The target is a PUL domain-containing protein from Opisthokonta.

Target sequence: MRDGNLRAAIILLVSSSFLDESHNNVRVAASSLLFNLSLANRKARKDSKPSLSGDDELELAASVVEAISLEEKSAEALHGMLLALGHLVYGTALDGELPDLLQAVGAEDSILAKKSKFPGEKLVTEVGAELLGKGLRKP

Starting minibinder: DFFERVPDSPEDFLDYFIDSAIDFFVVLADNDSRQVSLVEDLYRFILENSGDDETKEFVDRLYEDYLRRRRR

A model of the two together, with the target as the first chain:
């Protein structure tokens, strides 16, 4: 049982490069993997059994924001990326650091830009609005 | 709403992640991805974490086919 954290970190480190794949279905599959990783991490933290370090969570969040900023064609891929970001930040114990990182990498501006670019796509606009209203800011 | 649901079963999260990794691997291999090291990393991850021999045999065959197509 080699370290699931090592594998997750490898996938994280290359995530932006596979998100450059020309095929939409590849990028959708990548966004689903990111979403499921974020869910697994959130559940692990809820159960007090974290699988990612705090630094890994920060790197993953930054990579997801970069993927959001780069995705210009697929609302479905954006949907998965936005869900992944939300589950990474929602309720996290890394309060002070994660909001500061997200501000530094321009997460709100990226989400606003994608909401504007895909105004008829509920998969983007509704999840994006939820992120801007609740998910990026910590109580 | 979108962020309020978290699956109930903690034992299933590794399985969900492994299943997602398998799905991504299949899509990458079927599209002849040029990211050879990513495909190899996913292949190794699936073999190390899957407990199902049928899945391992499927992934082995798909990886061999992927490598064969890339050797033109």
């Amino acid at each position: 049982m080699r370290d699931g954290n090592l594998r997750a970190a490898i996938i994280l480190l290359v995530s932006s490069s596979f998100l450059d794949e020309s095929h939409n279905n590849v990028r959708v599959a990548a966004s689903s993997l990111l979403f499921n990783l974020s869910l697994a991490n959130r559940k692990a933290r809820k159960d007090s059994k974290p699988s990612l370090s705090g630094d890994d969570e920060l790197e993953l969040a930054a990579s997801v924001v970069e993927a959001i900023s780069l995705e210009e064609k697929s609302a479905e891929a954006l949907h998965g990326m936005l869900l992944a970001l939300g589950h990474l930040v929602y309720g996290t114990a890394l309060d002070g650091e994660l909001p500061d990182l997200l501000q530094a990498v321009g997460a709100e501006d990226s989400i606003l830009a994608k909401k504007s670019k895909f105004p008829g796509e509920k998969l983007v606009t509704e999840v994006g609005a939820e992120l801007l209203g609740k998910g990026l800011r910590k109580p | 709403d979108f962020f309020e649901r978290v699956p109930d079963s903690p034992e299933d999260f590794l399985d969900y992640f492994i299943d997602s990794a398998i799905d991504f691997f299949v899509v990458l291999a079927d599209n002849d991805s040029r990211q050879v090291s990513l495909v190899e990393d996913l292949y190794r991850f699936i073999l190390e974490n899957s407990g199902d021999d049928e899945t391992k045999e499927f992934v082995d065959r798909l990886y061999e086919d992927y490598l064969r197509r890339r050797r033109r």

Every structure here comes from a model, and every effect on binding is predicted by assessing those modelled interfaces, not measured.

## Round 1: Positions 3 and 21

What happens when the binder takes F3L in its first helix and A21E in its second? The pair is predicted to strongly destabilize the complex, so the starting design remains the baseline.

The binder's F3 nestles among the target's L83, G86, H87, Y90 and L131, while its A21 just grazes target L33. The variant cannot be placed reliably. Leucine may underfill the ring's site, or glutamate may bring a charge too near a greasy surface.

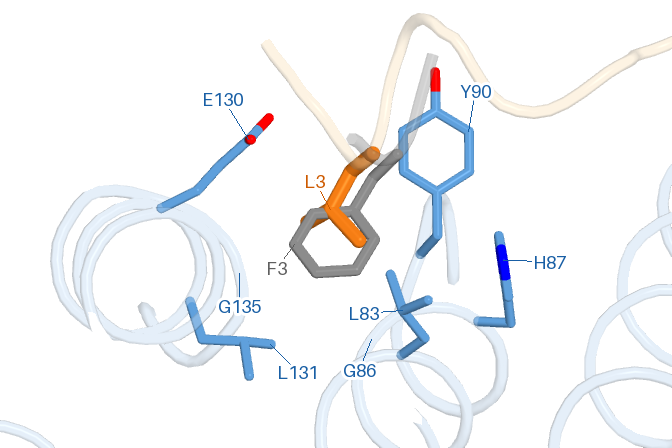
F3L near target L83, G86, H87, Y90 and L131, with the old side chain gray, the new one orange and target residues blue. In every panel, a dashed line is a polar contact in that particular model; the discussion ignores those that don't recur across predictions.

## Round 2: Larger rings

How does the binder's second helix respond to F24W and L28F? These changes are predicted to destabilize the complex, and neither is kept.

In the baseline, F24 lies against the target's A29, A30 and L33, and L28 meets its E21 and V26. The variant has no dependable binding position. Both replacements add bulk, so crowding is a plausible cause.

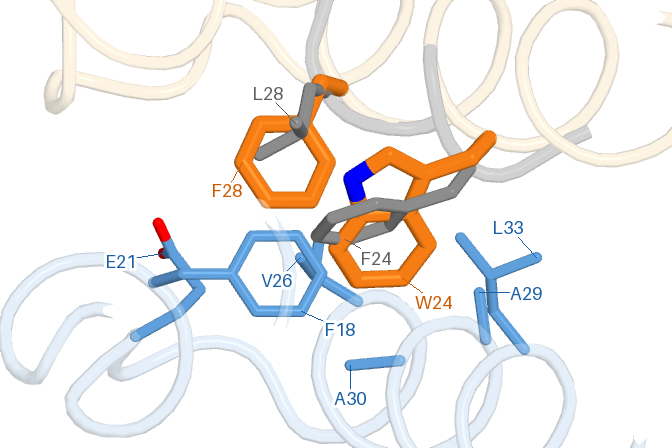
F24W and L28F beside target E21, V26, A29, A30 and L33.

## Round 3: The third helix

What about L38I and L42G in the binder's third helix? The prediction is a less stable complex, and the baseline stands.

Neither leucine touches the target consistently at this stage, and the variant's placement is uncertain, so contacts don't explain the result. Glycine is a poor helix former and leaves a gap where leucine was, which may weaken the binder's own fold.

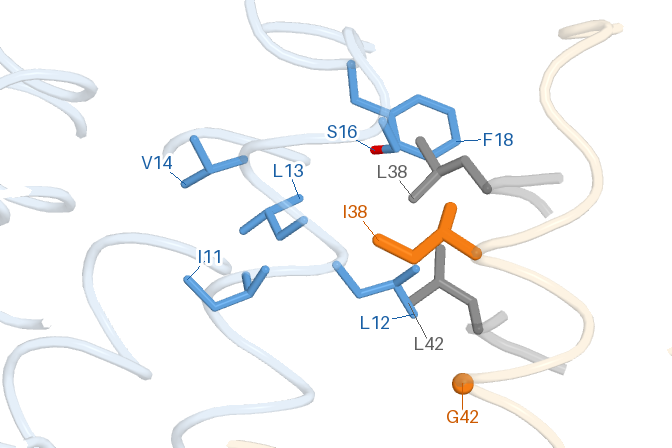
L38I and L42G with target L12, L13, V14 and S16.

## Round 4: Positions 4 and 16

Where do E4Y and Y16R take the binder? Together they are predicted to stabilize the complex, and both enter the new baseline.

In the second helix, the binder's Y16 only brushes target N36, whereas R16 hydrogen-bonds to it. Arginine's long reach and hydrogen-bond donors suit an asparagine partner. In the first helix, Y4 stays as peripheral as E4, skimming target Y90 and now R42. The new bond is the more visible explanation, though neither change is tested alone.

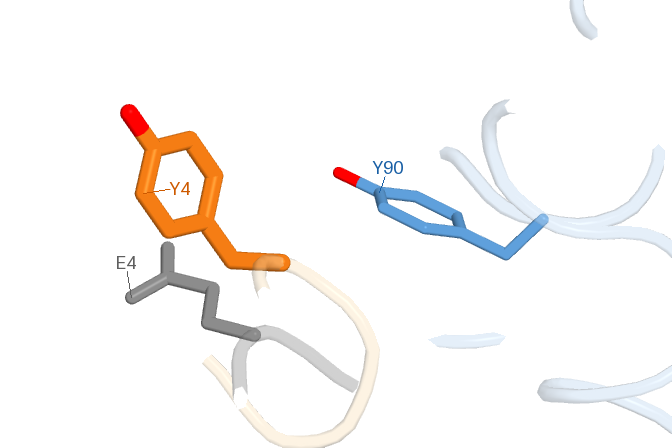
E4Y next to target Y90.

## Round 5: Two polar groups

What do A21Q and F24Y do in the binder's second helix? A large loss of complex stability is predicted, and both are discarded.

The model finds no convincing arrangement for this variant. The original side chains both face target L33, with F24 also covering A29 and A30. An amide or a hydroxyl could be costly to bury there without a hydrogen-bond partner, and either might simply lack room.

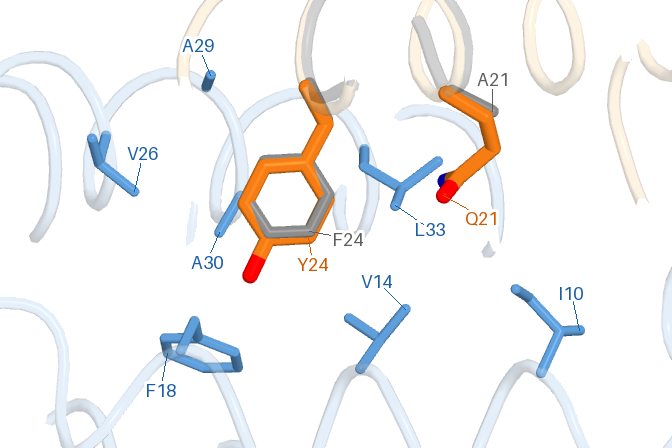
F24Y and A21Q laid onto the earlier design's pose, near target V26, A29, A30 and L33.

## Round 6: Mostly the second helix

How does the binder fare with D15L, R16N, F17E and E48D? The set is predicted to destabilize the complex severely, leaving the baseline as it was.

The binder's F17 sits among target L6, L33, N36 and L37. E17 forms a salt bridge with target R7 but gives up L6 and L33, and the short N16 loses the hydrogen bond to target N36. Binder positions 15 and 48 make no lasting contact either way. The salt bridge seems a poor trade for what is lost.

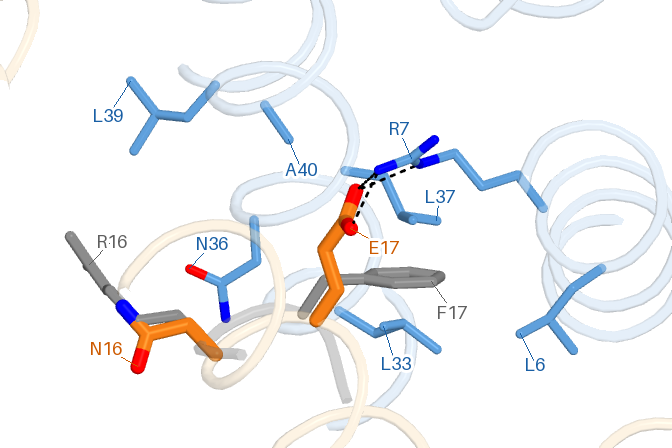
F17E and R16N among target L6, R7, L33, N36 and L37.

## Round 7: The N-terminus

Do D1S and V6I, near the start of the binder, make a difference? Predicted stability is essentially unchanged, and neither is adopted.

S1 hydrogen-bonds to target E130, as the backbone of D1 already does, and I6 leans on target R42 just as V6 does. The binder's F2 gains a backbone bond to E130, but hydrogen bonds to target S17 and N5 disappear elsewhere. The gains and losses may cancel.

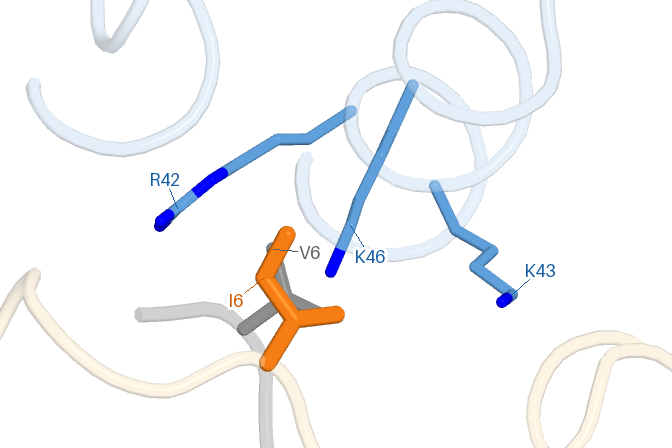
V6I beside target R42, K43 and K46.

## Round 8: Charge and bulk

What follows from L14R and R16W in the binder's second helix? The complex is predicted to be far less stable, so the baseline holds.

The binder's L14 rests against target M1 and R2, while R14 hardly reaches M1 and may be repelled by R2. W16 lies against target N36 and L39 but loses the hydrogen bond. Farther off, binder S33 and Q35 lose bonds to target E21 and S17, suggesting that the disturbance spreads.

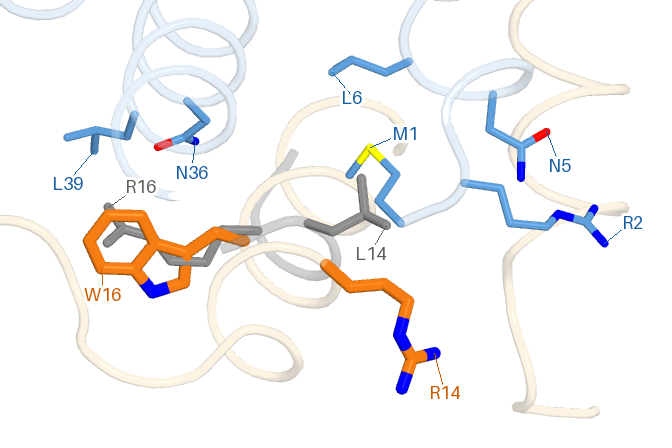
L14R and R16W with target M1, R2, N36 and L39.

## Round 9: The first helix

What is the effect of F2I and P7L in the binder's first helix? The pair is predicted to stabilize the complex and becomes part of the baseline.

The binder's P7 has only a glancing contact with target L39. L7 reaches target R42, K43 and K46, whose long carbon stems offer a leucine nonpolar surface, and binder D8 gains a salt bridge to K46. I2 keeps target V127 and E130 but touches less than F2 did. That points toward position 7 as the source of the gain, without proving it.

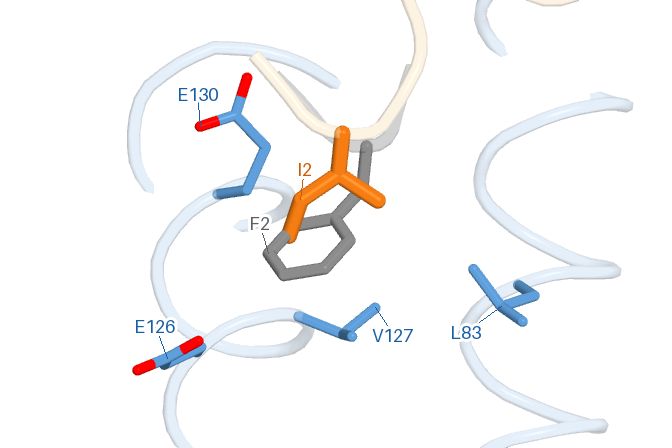
F2I near target L83, E126, V127 and E130.

## Round 10: Across the helices

How do Y4E, F13P, Q35D and D41F play out in the binder? They are predicted to destabilize the complex, and none is retained.

E4 hydrogen-bonds to target Y90, and F41 adds target A8 and A9 to its contact with L12. However, D35 loses the glutamine's bonds to target S17 and E21, and binder D8 loses its salt bridge. P13 meets the same target L39, A40 and K43 as F13, but proline offers less surface and may strain the second helix.

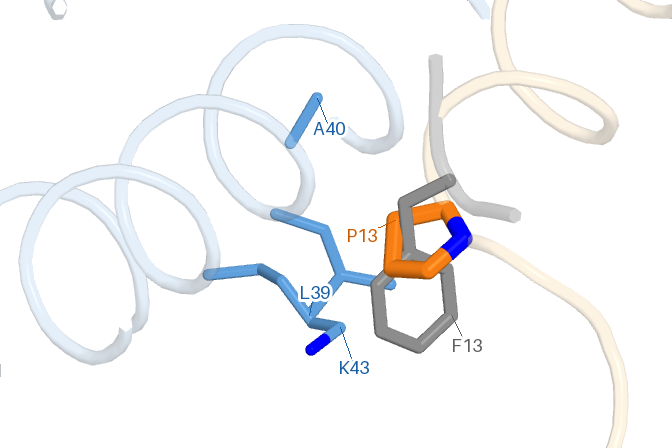
F13P against target L39, A40 and K43.

## Round 11: Positions 7 and 31

What if the binder carries L7E and N31V? Predicted stability of the complex falls, and the baseline stays.

Glutamate looks a natural match for target R42, K43 and K46, and E7 does form a salt bridge with R42, though it loses K43. V31, in the second helix, touches target H23 and V26 just as N31 does. Exposed salt bridges compete with water, so this one may be worth less than leucine's nonpolar contact.

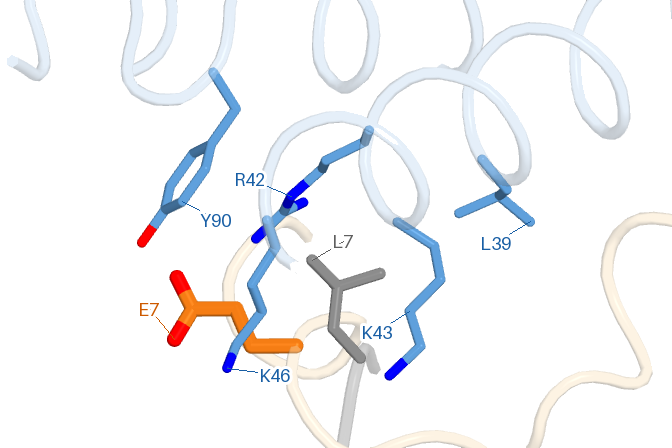
L7E among target R42, K43 and K46.

## Round 12: Two nonpolar side chains

How do R16I and F24M sit in the binder's second helix? They are predicted to destabilize the complex markedly and are dropped.

No trustworthy bound structure emerges. Isoleucine cannot supply R16's side-chain hydrogen bond to target N36, and flexible methionine may cover target A29, A30 and L33 less well than a flat ring. Either could account for the result.

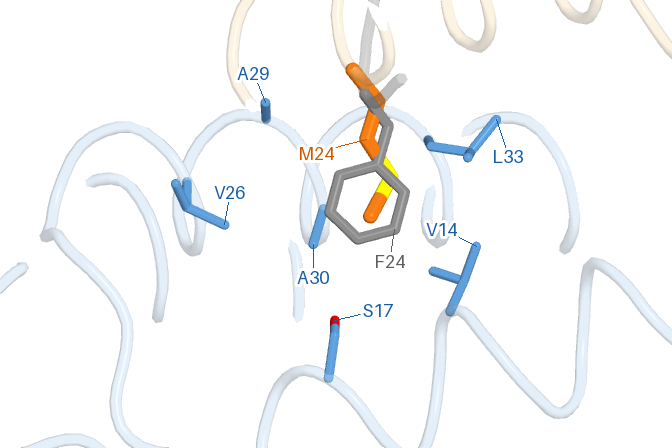
F24M facing target A29, A30 and L33.

## Round 13: First helix and loops

What comes of D1R, V6M, L7I and Q35S in the binder? The complex is predicted to be about as stable as before, so the baseline is kept.

I7 still lies along target R42 and K43, and M6 reaches target F35 as well as L39. R1 makes a backbone bond to target E130 but gives up D1's salt bridge to K134, while S35 loses the bonds to target S17 and E21. Isoleucine appears to be a workable stand-in for leucine at position 7.

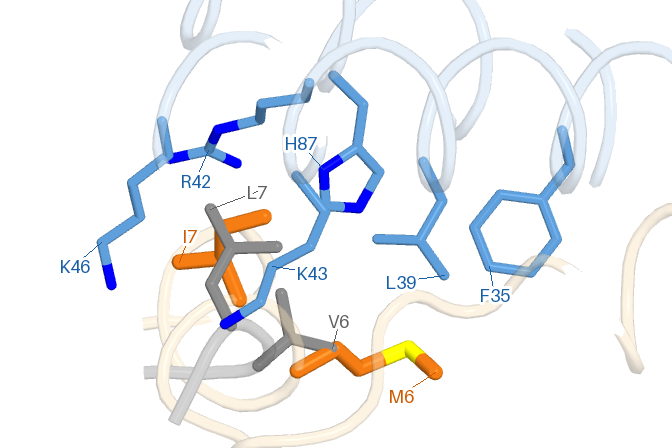
L7I and V6M with target F35, L39, R42, K43 and K46.

## Round 14: Two valines

Where do R16V and L42V leave the binder? With them the complex is predicted to lose stability, and neither goes forward.

V16 still touches target N36, but the hydrogen bond and the contact with target F35 are gone. In the third helix, L42 now meets target L12 in the baseline, whereas V42 meets L13. Valine is short and less comfortable in helices, which could matter at both sites.

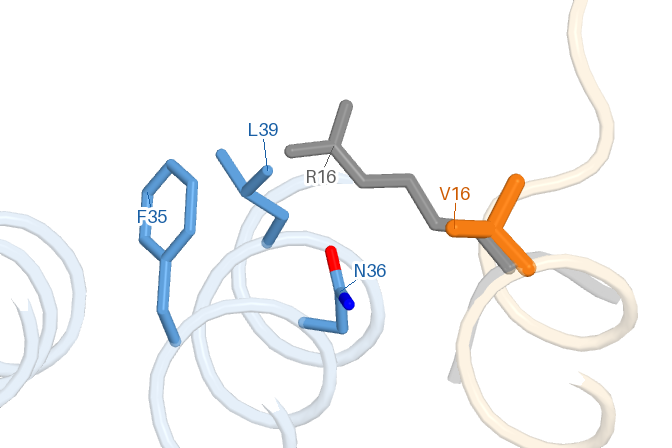
R16V beside target F35, N36 and L39.

## Round 15: Positions 1, 6, 17 and 35

What do D1S, V6Q, F17L and Q35D add up to in the binder? This combination is predicted to stabilize the complex, and it sets the new baseline.

Q6 trades valine's contact with target L39 for one with F35 and a hydrogen bond to H87. S1 bonds to target E130, removing a clash of negative charges but also the salt bridge to K134. L17 keeps target N36 and L37 while touching less than F17, and D35 only skims the target around S16.

D1S and Q35D appeared earlier in sets that brought no gain, so Q6 is an appealing explanation, although it is never isolated.

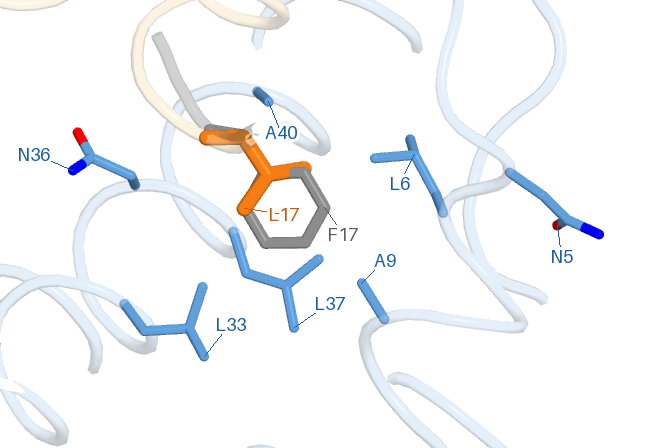
F17L near target L6, A9, L33, N36 and L37.

## Round 16: Positions 41 and 45

Do D41N and F45L in the binder's third helix shift anything? The predicted stability barely moves, and the baseline remains.

N41 touches target L12 as D41 does, while L45 keeps the ring's contact with target A9 and adds N5 and L12. This patch seems to require neither the charge nor the ring.

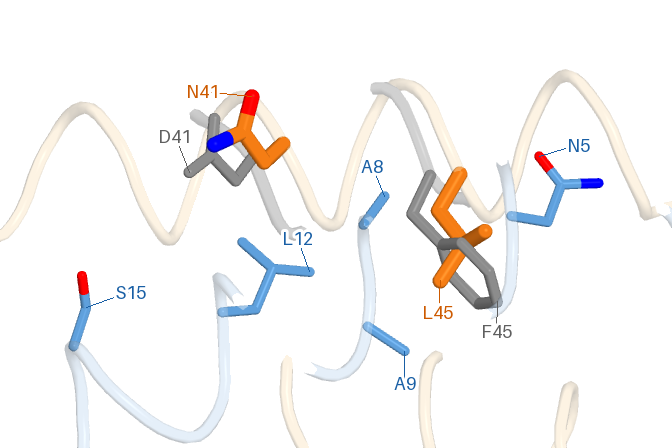
F45L and D41N with target N5, A9 and L12.

## Round 17: Positions 41 and 48

How about D41E and E48A, in the binder's third helix? They are predicted to leave the complex's stability much the same and are not carried forward.

E41 preserves both the charge and the contact with target L12, and A48 only brushes target R2, where E48 had no regular partner. Binder N31 gains a hydrogen bond to target H23, with no evident benefit.

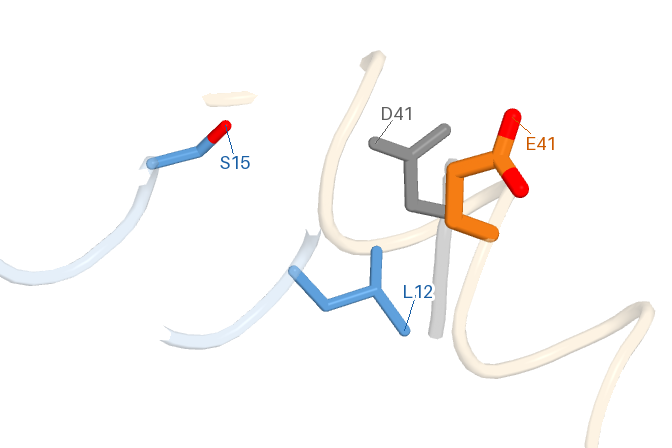
D41E beside target L12 and S15.

## What the target wants

The best design comes from round 15 and carries D1S, F2I, E4Y, V6Q, P7L, Y16R, F17L and Q35D. Its interface is modelled with confidence, and it is predicted to form a far more stable complex than the starting binder.

Final sequence: SIFYRQLDSPEDFLDRLIDSAIDFFVVLADNDSRDVSLVEDLYRFILENSGDDETKEFVDRLYEDYLRRRRR

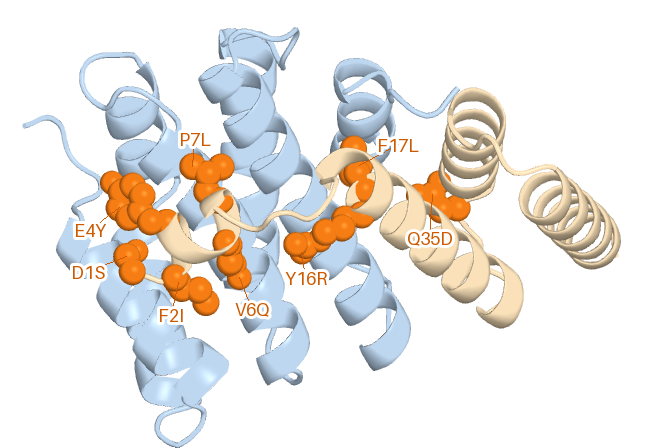
The whole final complex, with the target pale blue, the binder pale orange and the side chains that differ from the start as orange spheres.

Because changes always came in groups, each positional preference is an inference. The predictions favor keeping the binder's phenylalanines at 3, against target L83, H87, Y90 and L131; at 13, against L39 and A40; and at 24, against A29, A30 and L33. They also favor leucine or isoleucine at binder position 7, along the stems of target R42 and K43, and a nonpolar residue at 17, beside target L37.

Among polar contacts, they favor binder R16 bonding to target N36, which S20 also reaches, with Q6 bonding to target H87 and S1 to E130. In the binder's third helix, the leucines at 38 and 42 look worth keeping, while 41, 45 and 48 allow some variation.

The predictions argue against extra bulk or polarity around binder position 24, proline or glycine in the second and third helices, and trading nonpolar contact for a salt bridge.